# Questions on a nanobody's grip on a ubiquinone-binding protein

The surface in question is a mixed patch on the target, a ubiquinone-binding protein from Pseudomonadota. Helices, strands and loops all contribute to it. It offers greasy side chains, several prolines, and charged groups of both signs. The binder is a nanobody, which covers this patch with its three variable loops (CDR1, CDR2 and CDR3) and one framework arginine. Structures and outcomes alike are computed, not measured: no effect described here has been checked at the bench.

Target sequence: MREVKRSALVAQTPGRMYALVNDVESYPSFVPWCHYARVESRSAEEIVATLGVRRGPLQAEFTTRNELEPPRRVRMHLLRGPFRTLEGEWLITPIGDVGTRVELTMRFEFASSLAAMMFEPLFEQTVASLVDAFVTRARELHV

Starting binder sequence: DVQLQASGGGSVQAGGSLRLSCVASQNNIRFPVMGWYRQVPGSQRERVALIIGSIPFYAGSVEGRFTISRDNAKNSIYLQMNNLKPEDSAVYYCRAFDSGSYWGQGTQVTVSS

Structure prediction before any mutation:
């Protein structure tokens, strides 16, 4: 079981960052490793989304059920992918009256020992870089 | 101090349509996350629709019949309700999300068979 946590402060409102996090279909336009993204379904309570990852030798597709807890939280549960387990959480926290903390936590275990040996460190870097991509995107929208 | 003013409720026969409106009082404050909830007496409020940025989300019971939309110039959201059923009868509330959340006053929708 591995855990990756990454957080950043951005000069955007919590609502705007919550909207960016949930706009999964836009991820390929600003997340370098995201080859494709599609929304399988949406409801008032959740998004079912599939992401295609391409980063060096890591090529994977996974599908999550993203449970919507507005205004601050999205909880992600694995439906399909090369993992034995994958659980994630976006947490969006107001900081003062002008800033927002964006935090991603991912807990995962690859389905096979070979995949874990080959890809685990690269996947950890990939997850951490997602927050960096949102920081960059937040600057573009602020302008 | 944000106030949400909901309107457009009323009585219709099954198969009819209504359009709900919700206007936020603070014109210089935008709410990327807004939604509609409904409540029948004795039950908790249930989420009917959200709009997150420009992306709409619907409860399964209303998908295909209801449409949420927003007008940023008027700081407003709407709920177009088509093919109304008696089980859609409820008090409808709009909600806006910021650091916390704000509720509008309810507007009654009554659908008779």
């Amino acid at each position: 079981m591995r855990e990756v946590k990454r957080s950043a402060l951005v000069a955007q409102t919590p609502g705007r960052m919550y909207a960016l996090v949930n706009d999964v279909e836009s991820y390929p336009s600003f997340v370098p490793w995201c080859h494709y993204a599609r929304v399988e379904s949406r409801s008032a309570e959740e998004i079912v989304a599939t992401l295609g990852v391409r980063r060096g030798p890591l090529q994977a597709e996974f599908t999550t059920r993203n449970e919507l807890e507005p205004p601050r939280r999205v909880r992600m549960h694995l439906l399909r992918g090369p993992f034995r387990t994958l659980e994630g959480e976006w947490l969006i926290t107001p900081i003062g009256d002008v800033g927002t903390r964006v935090e991603l936590t991912m807990r995962f275990e690859f389905a096979s020992s070979l995949a874990a040996m080959m890809f685990e460190p690269l996947f950890e870097q990939t997850v951490a870089s997602l927050v960096d991509a949102f920081v960059t995107r937040a600057r573009e929208l602020h302008v | 101090d944000v106030q949400l003013q909901a309107s457009g409720g009323g009585s219709v026969q099954a198969g009819g349509s209504l359009r709900l409106s919700c206007v936020a009082s603070q014109n210089n404050i935008r709410f990327p996350v807004m939604g509609w909830y409904r409540q029948v007496p004795g039950s908790q409020r249930e989420r009917v629709a959200l709009i997150i940025g420009s992306i709409p989300f619907y409860a399964g019971s209303v998908e295909g019949r209801f449409t949420i939309s927003r007008d940023n110039a008027k700081n407003s959201i709407y709920l177009q309700m088509n093919n109304l059923k008696p089980e859609d009868s409820a008090v409808y509330y709009c909600r806006a999300f910021d650091s916390g959340s704000y509720w509008g006053q309810g507007t009654q929708v009554t659908v008779s068979s």

Residues are numbered sequentially along each chain, so the nanobody numbers follow no antibody scheme. In the starting model, CDR1 sets the binder's Pro32 against the target's Gly15 and Arg16, and Val33 against Tyr18. In CDR2, Ile52 meets the target's Tyr18 and Ala19, Ile55 meets Asp23 and Arg42, and Phe57 covers Arg42, Ser43, Ile47 and Leu68. Framework Arg47 pairs with the target's Glu45, and in CDR3 Phe97 lies on Pro70 and Pro71. This design is the first template. A substitution that ranks higher is carried forward into the template; otherwise the template stays as it is.

1. What happens with methionine in place of Pro32, the CDR1 residue resting on the target's Gly15 and Arg16? Predicted affinity decreases sharply, and the template is unchanged. The prediction no longer settles on a trustworthy placement, so no new contacts can be read. A likely reason is that a long, flexible side chain replaces a compact, rigid ring.

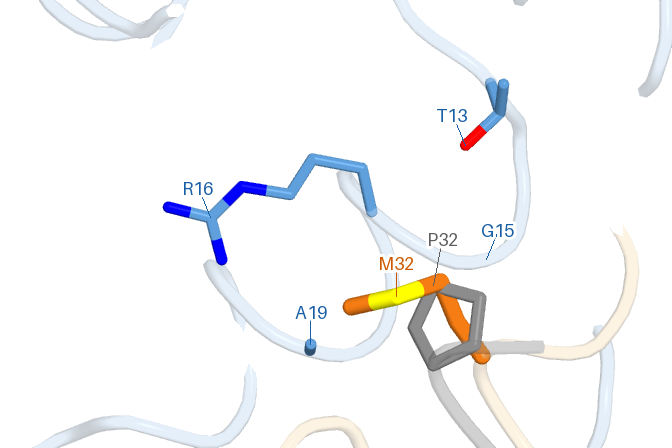
Methionine in place of the binder's Pro32, with the target's Thr13, Gly15, Arg16 and Ala19; the old side chain is gray, the new one orange and the target's residues blue. Each close-up shows one of several predicted models, with close polar atoms joined by dashes; only those that persist from model to model count as bonds in the text.

2. Suppose methionine in place of Pro32 is joined by alanine in place of Val33, which touches the target's Tyr18, and leucine in place of Ile52, which touches Tyr18 and Ala19. How does the trio fare? It ranks far lower, and the template stays. Again no reliable pose emerges. Methionine at position 32 is damaging by itself, so this step says little about the other two substitutions.

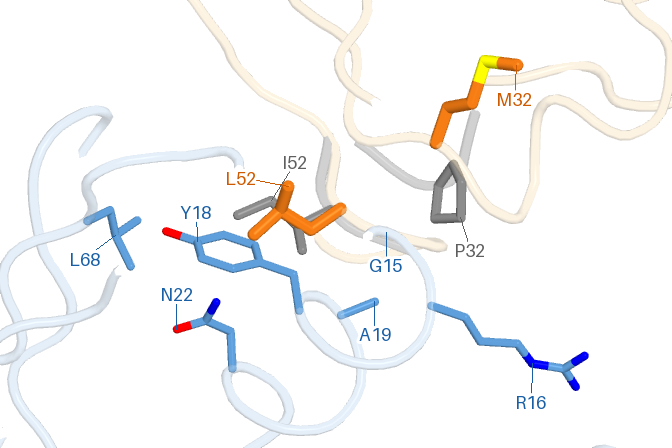
Methionine in place of Pro32 and leucine in place of Ile52, laid onto the earlier design's pose, near the target's Gly15, Arg16, Tyr18, Ala19, Asn22 and Leu68.

3. Now take glutamine in place of Ile55 (against the target's Asp23 and Arg42), phenylalanine in place of Ala59 (only grazing Ala44) and methionine in place of Phe97 (on Pro70 and Pro71). Is the set tolerated? It is predicted to be strongly damaging, and the template is kept. The binding mode becomes uncertain, and the three effects cannot be separated.

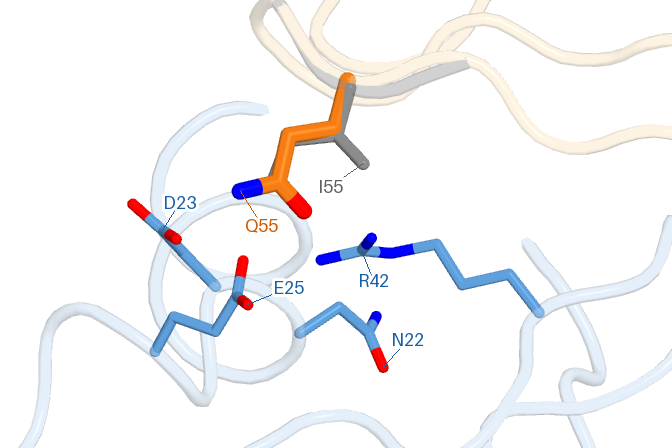
Glutamine in place of the binder's Ile55, laid onto the earlier design's pose, near the target's Asn22, Asp23, Glu25 and Arg42.

4. What follows from leucine in place of Ala59, at the edge of the target's Ala44, together with alanine in place of Ser99, the CDR3 residue whose backbone hydrogen-bonds to Arg72 and whose side lies on Pro94? The pair ranks lower, by a clear but not extreme margin, so the template does not change. Yet Ala99 keeps both contacts, Leu59 still only skims Ala44, and the binder's Ile52 even gains the target's Asn22. The contacts do not explain the decrease.

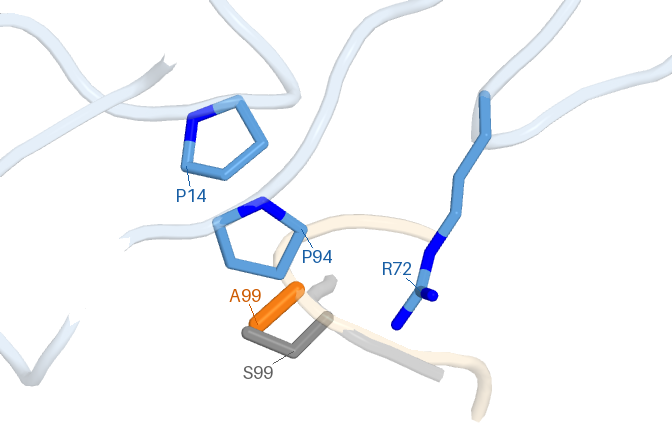
Alanine in place of the binder's Ser99, with the target's Pro14, Arg72 and Pro94.

5. Can leucine stand in place of Phe97, the CDR3 residue lying on the target's Pro70 and Pro71? It is predicted to be very harmful, and the template remains. No dependable pose is found. Leucine is still greasy but lacks the aromatic ring, which probably suits a proline surface better.

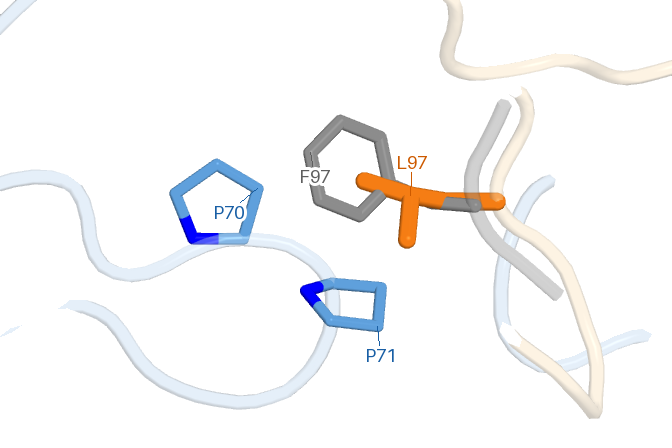
Leucine in place of the binder's Phe97, with the target's Pro70 and Pro71.

6. Consider tyrosine in place of Arg95, a CDR3 residue with no lasting contact to the target, plus alanine in place of Ser99, seen above against Arg72 and Pro94. Which way does the ranking move? The pair ranks far higher and becomes the new template. Tyr95 itself only grazes the target's Pro71, but CDR3 shifts: Phe97 now reaches Pro14 and Gly15, and Asp98 hydrogen-bonds to Thr13. Ala99 lightly touches Thr13, Pro14, Arg72 and Pro94. In exchange, Val33 loses its firm contact with Tyr18, and Arg47 loses Ala44 and its salt bridge with Glu45. The gain belongs to the pair, since neither substitution is tried alone here.

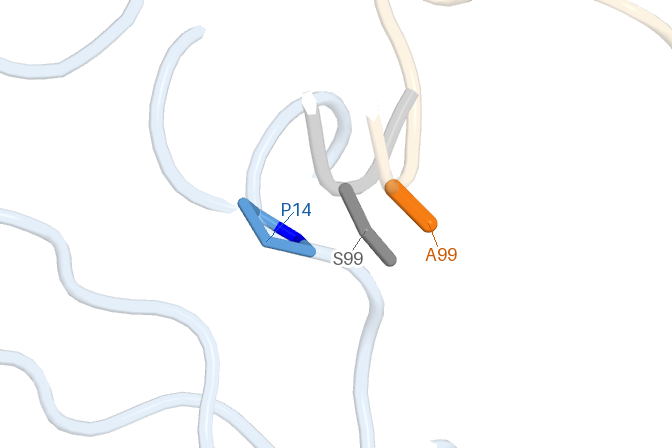
Alanine in place of the binder's Ser99, the old binder laid onto the new pose, with the target's Pro14.

7. What if isoleucine comes in place of Tyr58, whose backbone bonds to the backbone of the target's Ala44, and glutamine in place of Asp98, which contacts Thr13 and pairs backbone to backbone with Gly15? Predicted affinity decreases greatly, leaving the template as it was. Both backbone pairings survive, and Gln98 still lies against Thr13 but loses the hydrogen bond there. That loss may contribute, though the step does not isolate it.

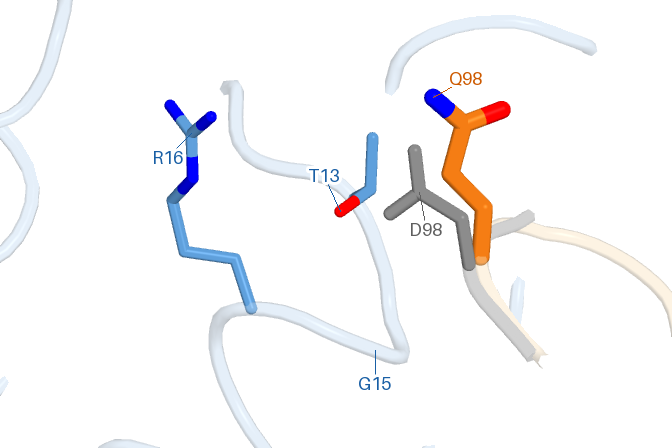
Glutamine in place of the binder's Asp98, with the target's Thr13, Gly15 and Arg16.

8. Three modest changes come next: isoleucine in place of Val33 (lightly touching the target's Gly15 and Tyr18), valine in place of Ile55 (on Asp23 and Arg42) and threonine in place of Asp98 (bonded to Thr13 and Gly15). Are they harmless together? No: the set ranks far lower, and the template holds. With no trustworthy placement to inspect, the blame cannot be divided.

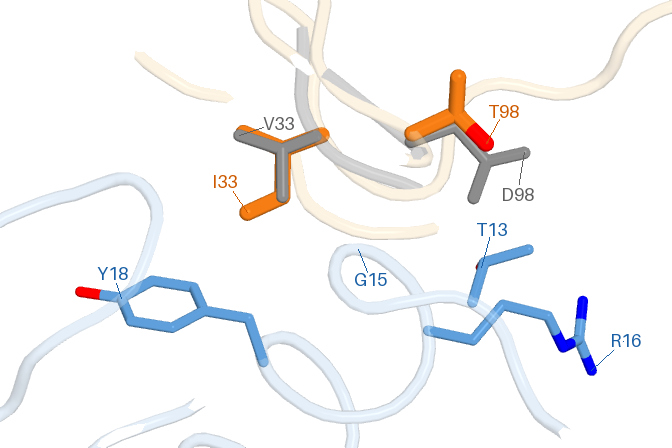
Isoleucine in place of Val33 and threonine in place of Asp98, laid onto the earlier design's pose, near the target's Thr13, Gly15, Arg16 and Tyr18.

9. How much rides on Tyr95, which merely grazes the target's Pro71, if aspartate is put in its place? A great deal, it seems: the substitution is predicted to be severely damaging, and the template keeps its tyrosine. Asp95 has no lasting contact. Phe97 lets go of Pro14 and Gly15, and Asp98 loses its bond to Thr13, while Val33 regains Tyr18 and Arg47 regains Ala44 and Glu45. Perhaps an aromatic side chain helps hold CDR3 in place where a small charged one cannot.

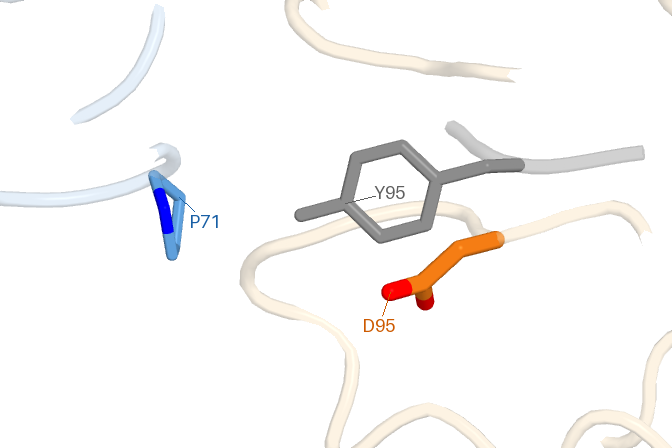
Aspartate in place of the binder's Tyr95, with the target's Pro71.

10. What do leucine in place of Val33, beside the target's Gly15 and Tyr18, and aspartate in place of Leu50, the CDR2 residue on Pro70, do together? They rank far lower, and the template is retained. The binder takes up a different pose, with Leu33 against the target's Leu141 and Asp50 in a salt bridge with Arg16. The new charge pairing is sensible chemistry, but it does not rescue the predicted affinity.

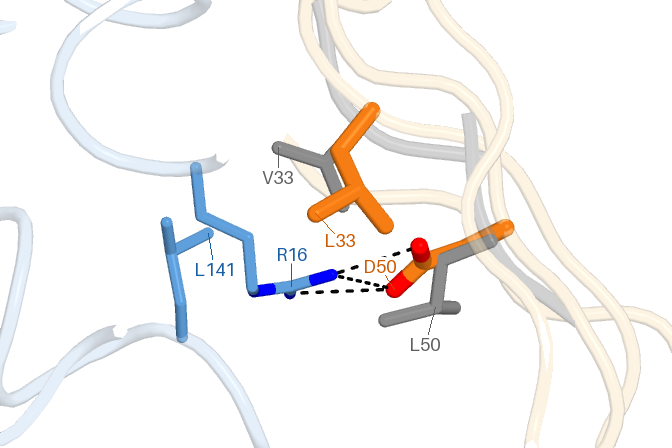
Leucine in place of Val33 and aspartate in place of Leu50, the old binder laid onto the new pose, with the target's Arg16 and Leu141.

11. Next come phenylalanine in place of Pro32 (on the target's Gly15 and Arg16), leucine in place of Phe97 (on Pro14, Gly15 and Pro71) and serine in place of Ala99 (grazing Thr13, Pro14, Arg72 and Pro94). Does the interface absorb them? The prediction is a large loss, and the template stands. Phe32 keeps only Arg16; Leu97 keeps Gly15 and Pro71 and adds Tyr18, but gives up Pro14. Elsewhere Ile52 loses Tyr18, Ile55 loses Asp23, and Asp98 loses its bond to Thr13. The damage is spread out, and no single substitution can be charged with it.

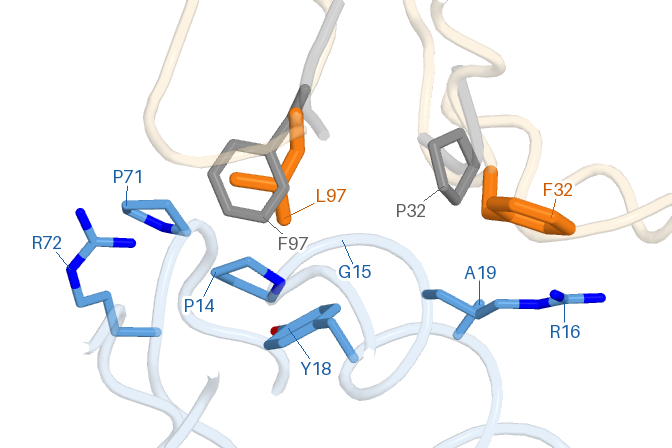
Phenylalanine in place of Pro32 and leucine in place of Phe97, with the target's Pro14, Gly15, Arg16, Tyr18, Ala19, Pro71 and Arg72.

12. Would isoleucine, another greasy residue, serve in place of Pro32 against the target's Gly15 and Arg16? It is predicted to be very harmful, so proline stays in the template. Ile32 touches the same two residues, and the only loss noted is Ile55's contact with Asp23. These contacts do not account for so large a decrease; the loss of proline's rigidity is one possibility.

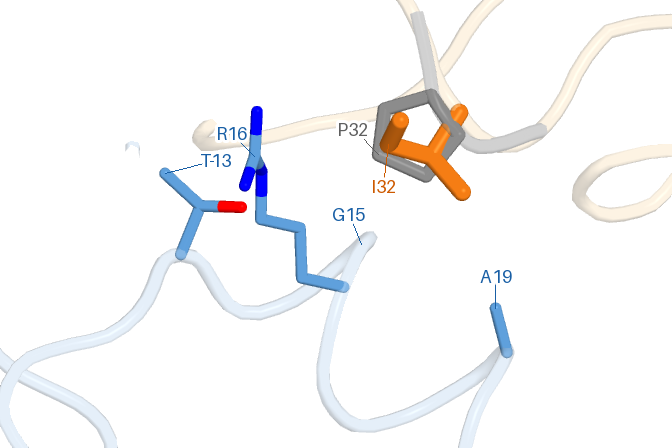
Isoleucine in place of the binder's Pro32, with the target's Thr13, Gly15, Arg16 and Ala19.

13. What does leucine do in place of Ile52, which lies on the target's Tyr18 and Ala19? It ranks higher and joins the template. Leu52 keeps both neighbors and adds Asn22, while Val33 firms up against Gly15 and Tyr18, and Arg47 recovers its salt bridge with Glu45. The two side chains are equal in size but branch differently, which may let leucine reach further.

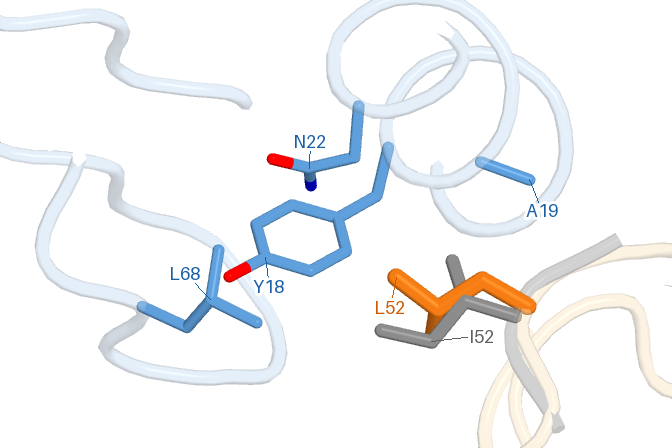
Leucine in place of the binder's Ile52, with the target's Tyr18, Ala19, Asn22 and Leu68.

14. Three CDR2 substitutions arrive at once: aspartate in place of Ser54, which has no lasting contact, aspartate in place of Pro56, which grazes the target's Arg42, and leucine in place of Tyr58, which pairs backbone to backbone with Ala44. What is the verdict? Predicted affinity increases, and the set enters the template. Asp56 forms a salt bridge with Arg42 and a hydrogen bond to it through its own backbone. Asp54 still touches nothing lastingly, and Leu58 keeps the Ala44 pairing. Arg47's salt bridge with Glu45 disappears, as does one of Asp98's bonds to Gly15. The opposite charges of Asp56 and Arg42 probably help, but the three are not tested apart.

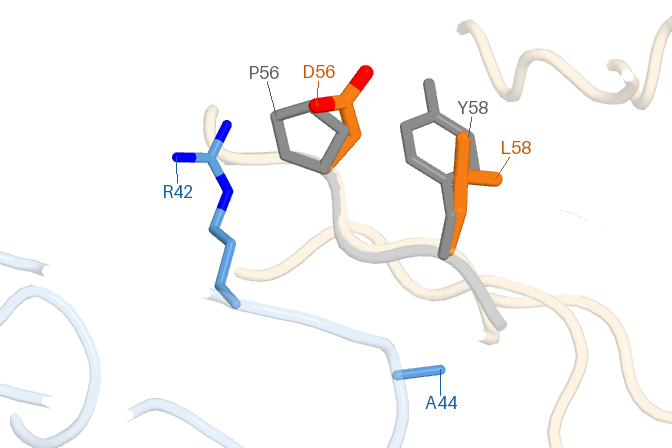
Leucine in place of Tyr58 and aspartate in place of Pro56, with the target's Arg42 and Ala44.

15. What if methionine is placed in place of Pro32 (on the target's Gly15 and Arg16), tyrosine in place of Leu58 (paired with Ala44) and serine in place of Ala99 (grazing Thr13, Pro14 and Pro94)? The trio ranks far lower, and the template is untouched. No convincing pose remains. Methionine at position 32 already proved damaging alone on the starting design, so the other two cannot be judged.

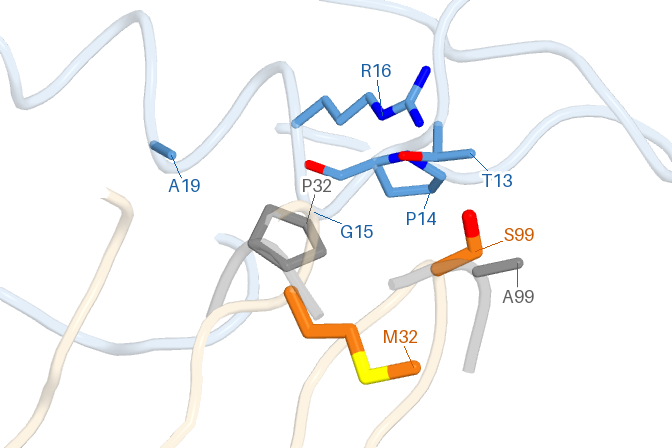
Methionine in place of Pro32 and serine in place of Ala99, laid onto the earlier design's pose, near the target's Thr13, Pro14, Gly15, Arg16 and Ala19.

The overall best is therefore the template formed at step 14, with Leu52, Asp54, Asp56, Leu58, Tyr95 and Ala99. It is predicted to bind far better than the starting design, and its modelled interface is confident.

Final binder sequence: DVQLQASGGGSVQAGGSLRLSCVASQNNIRFPVMGWYRQVPGSQRERVALILGDIDFLAGSVEGRFTISRDNAKNSIYLQMNNLKPEDSAVYYCYAFDAGSYWGQGTQVTVSS

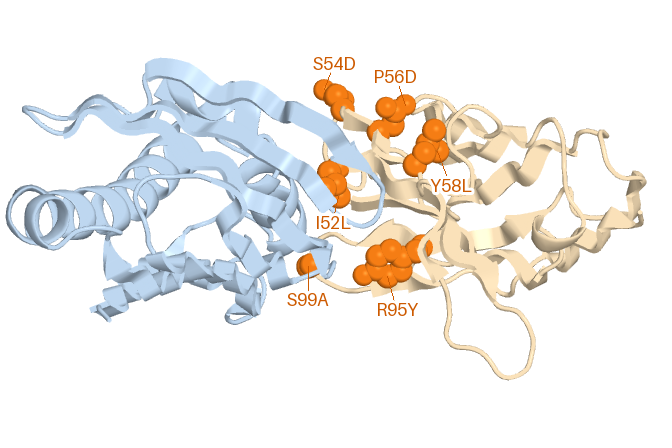
The whole final complex, with the target pale blue, the binder pale orange and the side chains that differ from the start shown as orange spheres.

What, then, does this target want from a binder? The predictions favor proline at position 32, against the target's Gly15 and Arg16: methionine and isoleucine each fail alone, and phenylalanine fails in company. They favor an aromatic residue at 97 for the proline-rich patch, since leucine fails alone. Tyrosine at 95 is far better than aspartate, though its advantage over arginine is seen only alongside Ala99. Leucine at 52 suits the groove formed by Tyr18, Ala19 and Asn22, and an acidic residue at 56 looks well matched to Arg42, with the doubt that it came with two partners.

Other positions call for caution. Val33, Leu50, Ile55 and Asp98 were changed only in groups, all of which ranked far lower, so keeping them is prudent rather than proven. Position 58 holds Ala44 through its backbone with tyrosine, isoleucine or leucine, so that contact does not reveal the best side chain. Alanine at 99 appears in both a losing and a winning pair. Above all, avoid trusting a swap because it looks conservative, or because its own contacts survive: here, both can accompany a large predicted loss.